# Design review: an antibody Fv against a Digitaria exilis helical protein

Target, a bifunctional inhibitor/plant lipid transfer protein/seed storage helical domain-containing protein: MMTTRGFLQVLVFGLVFTMFTIDQTWGEPDCYREKALVREHCMESITRKGDYVRPSEACCHMVDQSDMTCICRNITLEDEKEISVAKFLWVAINCEKPVESGTECGSKYLYDAFL

Starting Fv: VH: QVQLVQSGAEVKKPGASVKVSCKASGYTFTGYAISWVRQAPGQGLEWMGVIYPGGSTQYAQKLQGRVTMTTDTSTSTAYMELRSLRSDDTAVYYCARLKFGKGPVWGQGTTVTVSS VL: DIQMTQSPSSLSASVGDRVTITCRASEDVDILLSWYQQKPGKAPKLLIYAASELQTGVPSRFSGSGSGTDFTLTISSLQPEDFATYYCQQSDDGYTFGQGTKLEIK

Co-folded model of the target and the binder:
């Protein structure tokens, strides 16, 4: 379960549960705060606007304390209007905490095939 | 020591097919994509297609319908087959292992000559 | 497929010159743009990735910039070993190359 957060929202509120419940959606803990903090401190480096800017020390400190894989799976299409998934992945690399190959990240599925 | 070793040179007639192999070593073969690139004499690099882990492929629009890329994970080998060869398919064919954050590792190239 | 157009197609320059090569994508490729150097008979060598990141072992006289559709490779002070053909490559959708820029001495 997940512990700290309120839980699988959909589950149900009591209705349908058991079937597939035992699914992927529960393997993703709540990283909403981490996403917000990384966004706040790394925006200069992950914005879609302009050239890539390497992450600041403050940005990398937030990255180091965050589950970047969880954040990746929670990047929405709306987020991608302002955030570049490519730059986000490069921030992770430049902060020495790369997202693992094969991870879906926002709208990108084939992360390990990027050049 | 990541290494890609390709099959030897081929001479073909128009209308034939060619299948180039690319044997990989020094890394977990199933973890990374293989891209295929060709270069005709005196010409630029032309991307042909890519095969991803799991076997899905994407081919350059120009070659769609004539090219097939496959892998054999038991031998860590990628294959590129080009059918209905024409004289303008004469080129050096390269395989390349792609890895995010790193430069590609290239095979040594395979010369395919299609003589009319 | 995303088309990549390089300018110029060829260029003559002297040792010590500053050289600029441009690459334009037919659609937004974000920063998923690489630059390669190729000498006759050899496989391409990666110079720049993520539009502006220098590959390990590549001299600092090489630099890249841009995002979206317009990208630039700059060589700040040309050296004898830099005479080669240069290619951009997008990696956003497929892995298509520009047509190349041949950099010749004099």
């Amino acid at each position: 379960m997940m512990t700290t957060r309120g839980f699988l929202q959909v589950l149900v509120f009591g209705l349908v549960f058991t079937m597939f419940t035992i699914d992927q959606t529960w393997g993703e803990p709540d990283c909403y705060r981490e996403k917000a903090l990384v966004r706040e401190h790394c925006m200069e480096s992950i914005t879609r606007k302009g050239d890539y800017v390497r992450p600041s020390e403050a940005c990398c400190h937030m990255v180091d304390q965050s589950d970047m894989t969880c954040i990746c799976r929670n990047i929405t299409l709306e987020d991608e209007k302002e955030i570049s998934v490519a730059k986000f992945l490069w921030v992770a690399i430049n902060c020495e905490k790369p997202v693992e190959s094969g991870t879906e990240c926002g709208s990108k599925y084939l992360y390990d095939a990027f050049l | 020591q990541v290494q890609l070793v390709q099959s030897g040179a081929e001479v073909k007639k128009p209308g034939a097919s060619v299948k180039v192999s690319c044997k990989a070593s020094g890394y977990t073969f199933t973890g990374y994509a293989i891209s295929w690139v060709r270069q005709a004499p005196g010409q630029g690099l032309e991307w042909m297609g890519v095969i991803y882990p799991g076997g899905s492929t994407q081919y350059a629009q120009k070659l769609q319908g004539r090219v097939t890329m496959t892998t054999d994970t038991s031998t860590s080998t990628a294959y590129m087959e080009l059918r209905s060869l024409r004289s303008d398919d004469t080129a050096v064919y390269y395989c390349a292992r792609l890895k995010f954050g790193k430069g590609p590792v290239w095979g040594q190239g395979t010369t395919v000559t299609v003589s009319s | 497929d995303i088309q990549m157009t390089q300018s110029p197609s060829s260029l003559s320059a002297s040792v010590g010159d500053r050289v600029t090569i441009t690459c334009r994508a037919s659609e937004d490729v974000d920063i998923l743009l690489s630059w390669y150097q190729q000498k006759p008979g050899k496989a391409p060598k990666l110079l720049i990735y993520a539009a502006s990141e220098l590959q390990t072992g590549v001299p600092s006289r090489f630099s890249g910039s841009g995002s979206g559709t317009d990208f630039t490779l700059t060589i700040s002070s040309l050296q004898p070993e830099d005479f080669a053909t240069y290619y951009c490559q997008q990696s956003d959708d497929g892995y298509t190359f520009g047509q190349g820029t041949k950099l010749e001495i004099k």

The site combines helical residues (A86, K87, W90, I93), a polar loop (R48 to R54), and K108 with the tail beyond it (Y111 to L115). Binder residues are labelled heavy or light; all others are the target's. Numbering is sequential along each chain. All structures and binding effects here are computed, not observed.

Each round modifies the reference, the best design so far.

## 1. Heavy F100K, light D30F, light S91I

Heavy F100 in CDR-H3 packs against L89, I93 and F114. Light D30 in CDR-L1 salt-bridges R48 and hydrogen-bonds to S84, while light S91 grazes F114 and L115. Modeling suggests that these replacements cost much affinity. No reliable pose emerges, so blame cannot be assigned.

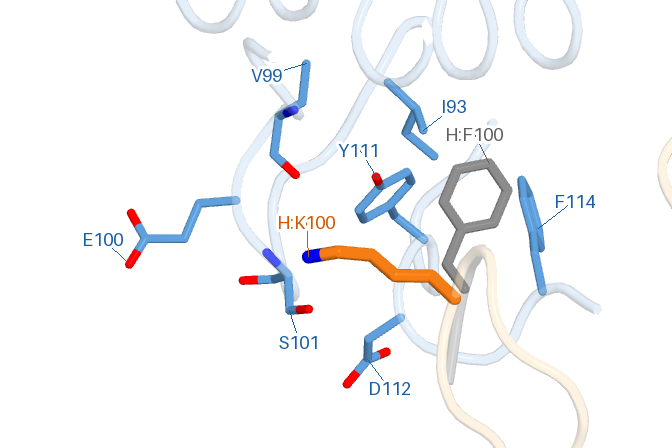
Heavy F100K overlaid on the earlier pose near I93 and F114, with the old side chain gray, the new orange and target residues blue. Only one of the repeated predictions is pictured each time, with dashes for its possible hydrogen bonds; the description keeps to bonds found in a majority of the models.

## 2. Light D30E, E53S, S91P

Light D30 and S91 change again, alongside light E53, which in CDR-L2 rests against Y52 and salt-bridges R54. In silico, affinity falls far below the reference. The pose is uncertain; keeping an acid at light 30 does not rescue this combination.

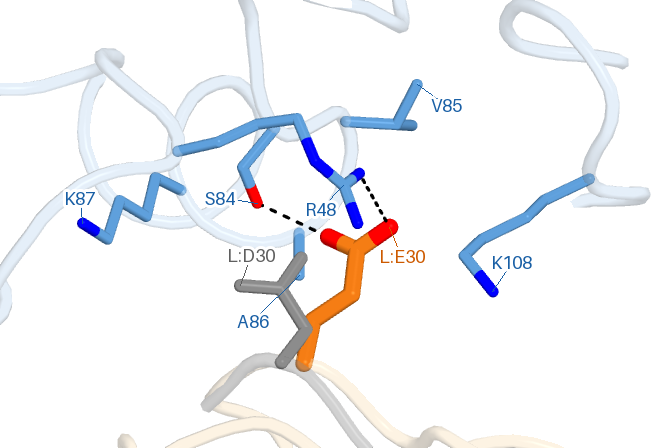
Light D30E near R48 and S84.

## 3. Heavy G31F

Heavy G31 in CDR-H1 has no consistent target contact. The predicted result is no net effect on binding, and the reference stands. The new ring only brushes S101, probably burying too little surface to matter.

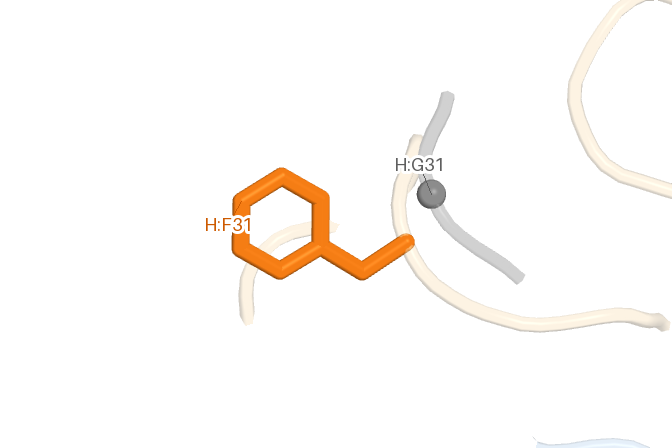
Heavy G31F, with no target residue near enough to draw.

## 4. Heavy L98Y, heavy P104R, light D30G

Heavy L98 and P104 both pack against L115, and light D30 pairs with R48. Modeling suggests a large loss of affinity. Without a dependable pose, crowding at L115 and removal of the acid remain untested explanations.

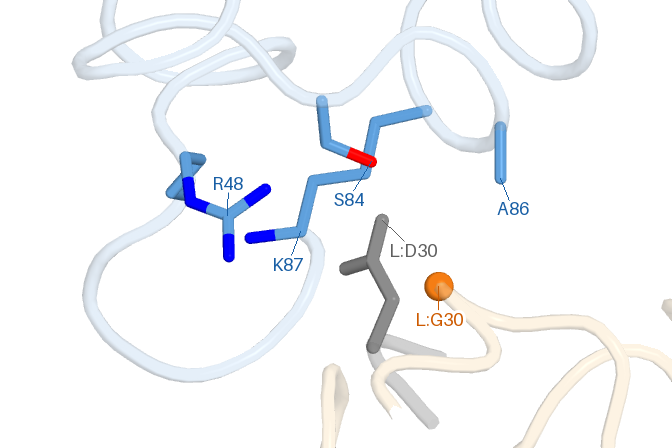
Light D30G near R48 and S84.

## 5. Heavy F100Q

This time the ring touching L89, I93 and F114 is replaced alone. In silico, affinity improves, and the variant becomes the reference.

Glutamine keeps only the I93 contact. Light Y49 gains a hydrogen bond to R54, and light D30 trades its R48 bridge for packing on A86. Heavy L98 leaves L115, and light S67 loses its bond to the G50 backbone. Removing the ring may let the Fv settle more favorably.

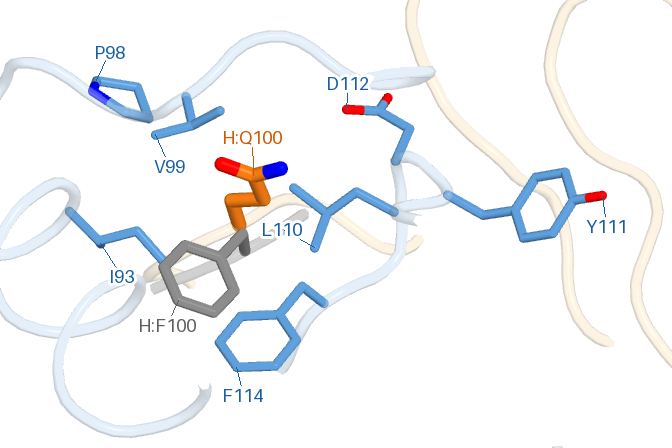
Heavy F100Q near I93 and F114, with the old binder overlaid on the new pose.

## 6. Heavy Y52R, Q100P, K102E

Heavy Y52 in CDR-H2 leans on Y111, heavy Q100 meets I93, and heavy K102 skims L115. Predicted binding is essentially unchanged, so nothing carries forward. Arginine salt-bridges D112, proline retains I93, and glutamate remains peripheral. The new bridge may simply offset the lost aromatic packing.

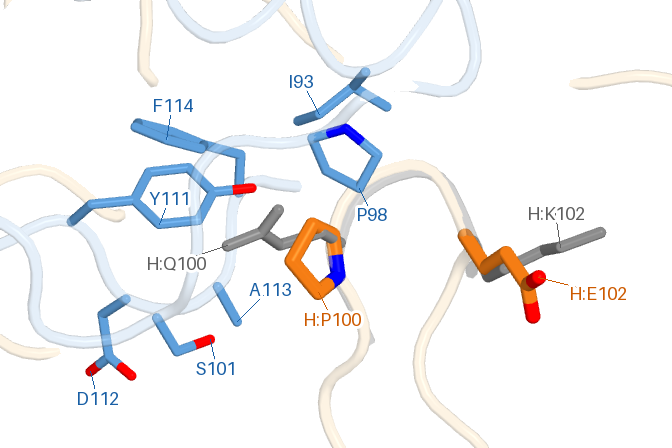
Heavy Q100P and K102E near I93 and F114.

## 7. Heavy G31H, L98I, Q100H

In the reference, heavy G31 grazes D112, heavy L98 packs against A113, and heavy Q100 against I93. Modeling suggests that the binder loses much of its affinity. No trustworthy pose is available to explain why.

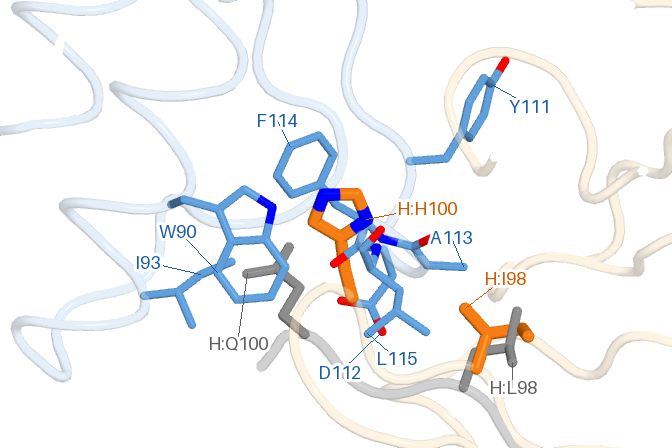
Heavy Q100H and L98I overlaid on the earlier pose near I93, A113 and L115.

## 8. Heavy G101L

Heavy G101 in CDR-H3 makes only glancing contact with W90 and I93. In silico, affinity declines relative to the reference.

Leucine packs against both, but light Y49 loses its R54 bond, and light E53 shifts its packing from Y52 and R54 to W90. The protruding side chain may gain local contact by unsettling the light chain.

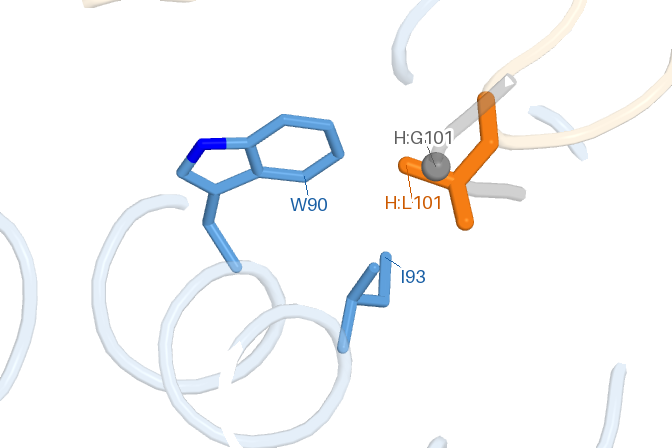
Heavy G101L beside W90 and I93.

## 9. Heavy Y52D, heavy Q100F, light E53L

The outgoing residues touch Y111, I93, and the Y52/R54 pair, respectively. What follows for predicted binding is severe impairment.

Aspartate still meets Y111, phenylalanine reaches I93, L110 and F114, and leucine packs against Y52 and R54. However, R54 loses both its salt bridge and its bond to light Y49. That plausibly contributes, as may undoing round 5.

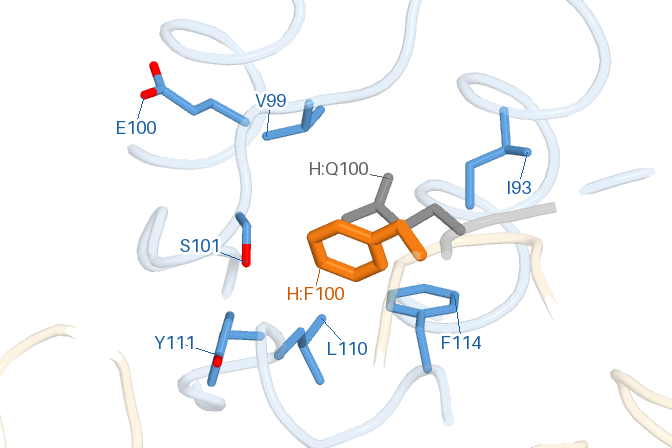
Heavy Q100F near I93, L110 and F114.

## 10. Heavy S56G, heavy G101P, light L32R

Heavy S56 brushes Y111, heavy G101 grazes W90 and I93, and light L32 in CDR-L1 packs against A86 and F114. Modeling suggests a gain in affinity, making this the reference.

The pose shifts. Glycine leaves Y111, proline and the unchanged heavy Y32 meet F114, and light D30 recovers its R48 bridge. Arginine lies against A86 and K108, despite the lysine's like charge. Proline may usefully stiffen CDR-H3, but no replacement is isolated.

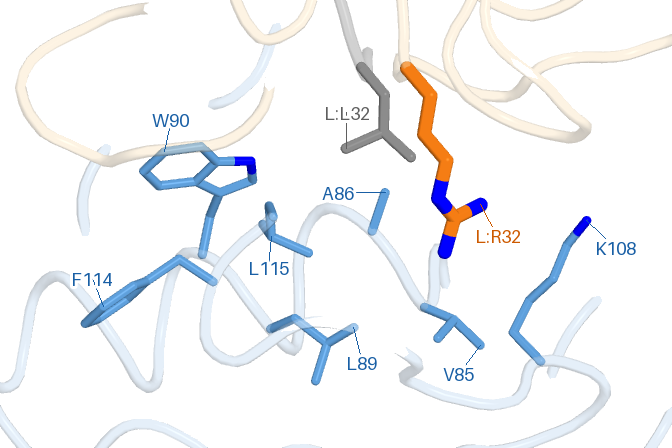
Light L32R near A86, K108 and F114.

## 11. Light E53L

Light E53 packs against Y52 and salt-bridges R54. In silico, this variant's affinity drops below the reference.

Leucine contacts Y52 and W90 but cannot pair with R54, which also loses its bond to light Y49. Hydrophobic packing seems a poor substitute for these polar interactions.

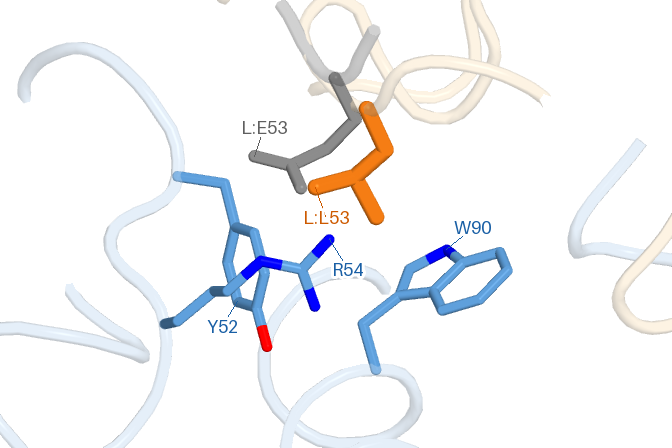
Light E53L among Y52, R54 and W90.

## 12. Heavy A33G, P101L, G103M

Heavy A33 in CDR-H1 skims D112, heavy P101 rests on F114, and heavy G103 has no lasting contact. The predicted consequence is much weaker binding.

The new residues make similar contacts, which explain little, though the bond between light Y49 and R54 disappears again. As in round 8, leucine may suit heavy 101 poorly.

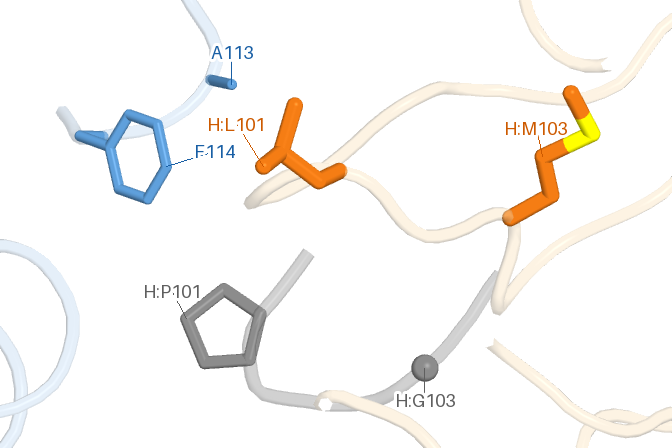
Heavy P101L and G103M near A113 and F114, with the old binder overlaid on the new pose.

## 13. Light D92E

Light D92 in CDR-L3 salt-bridges K108. Modeling suggests that lengthening it by one methylene sharply reduces affinity.

Glutamate keeps the bridge and adds a backbone hydrogen bond to K108. Yet heavy Y32 loses F114, light R32 loses K108, and light Y49 loses its R54 bond. The longer reach may misalign the interface.

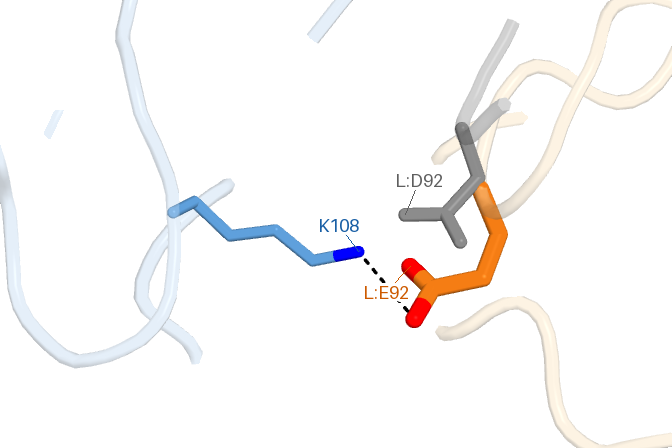
Light D92E beside K108.

## 14. Heavy A33G, K99T, K102S

Heavy A33 grazes D112, heavy K99 in CDR-H3 packs against L115, and heavy K102 has no stable contact. In silico, affinity improves, and all three enter the reference.

The glycine backbone and the threonine both hydrogen-bond to D112; threonine also packs against D112 and F114. Serine stays clear of the target. Smaller residues may let D112 approach more closely, although A33G also appeared in round 12 without making this bond.

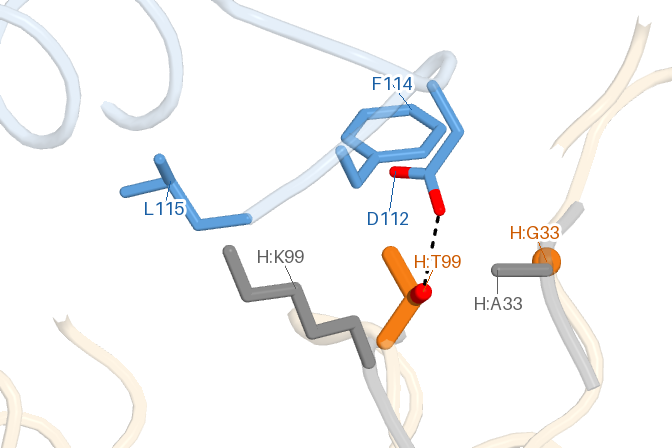
Heavy K99T and A33G near D112, F114 and L115.

## 15. Light D92I

Light D92 now holds K108 through both a salt bridge and a backbone hydrogen bond. The predicted effect is a large impairment of binding.

Isoleucine merely packs against K108, and heavy-chain contacts with D112, F114 and W90 are lost. Together with round 13, this suggests that both charge and length matter here.

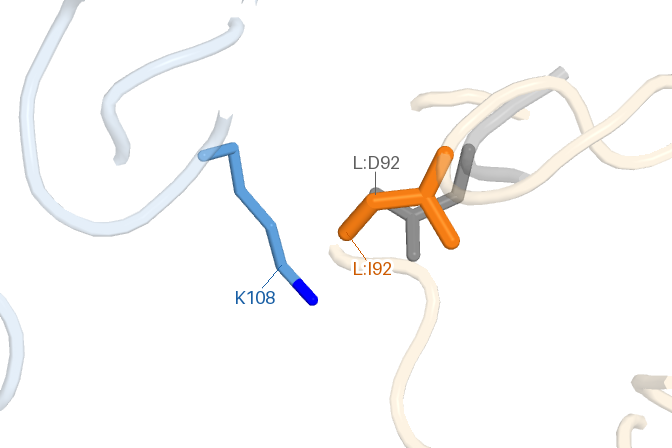
Light D92I beside K108.

## What this target wants

The best design comes from round 14: VH: QVQLVQSGAEVKKPGASVKVSCKASGYTFTGYGISWVRQAPGQGLEWMGVIYPGGGTQYAQKLQGRVTMTTDTSTSTAYMELRSLRSDDTAVYYCARLTQPSGPVWGQGTTVTVSS VL: DIQMTQSPSSLSASVGDRVTITCRASEDVDIRLSWYQQKPGKAPKLLIYAASELQTGVPSRFSGSGSGTDFTLTISSLQPEDFATYYCQQSDDGYTFGQGTKLEIK

It carries heavy A33G, S56G, K99T, F100Q, G101P and K102S, plus light L32R. Its interface is confidently modeled, and its predicted binding is far better than the start's.

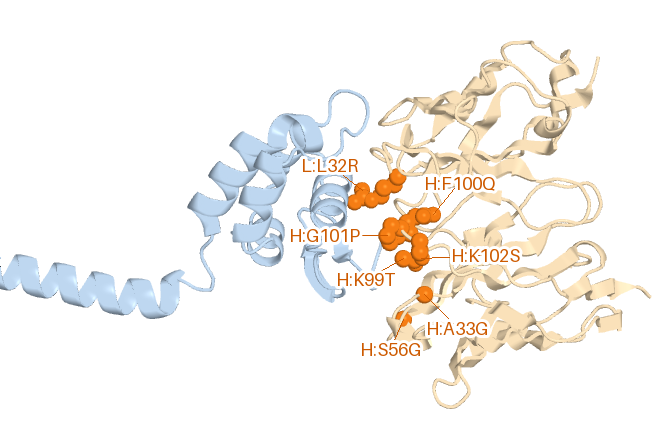
The final complex, with the target pale blue, the binder pale orange and changed side chains as orange spheres.

The predictions favor light-chain acids facing the target's basic residues: specifically aspartate at light 92 for K108, and glutamate at light 53 for R54. Light D28 and D30 pair with R48, although light D30 was never changed alone and light D28 never changed at all. Light Y49 hydrogen-bonds to R54, a bond lost in several weaker variants.

Light I31 supplies hydrophobic packing against Y52, A86 and K87, while light Y49 and A50 cover W90. On the heavy chain, the predictions favor glutamine over phenylalanine at 100, and compact residues nearby. Heavy P101 meets W90, I93 and F114, while heavy G33 and T99 hydrogen-bond to D112, though these three arrived in combinations.

The models argue against leucine at heavy 101, hydrophobic replacements for the acids at light 53 and 92, and lengthening light D92. Added local packing repeatedly fails to help when the polar contacts around it are lost.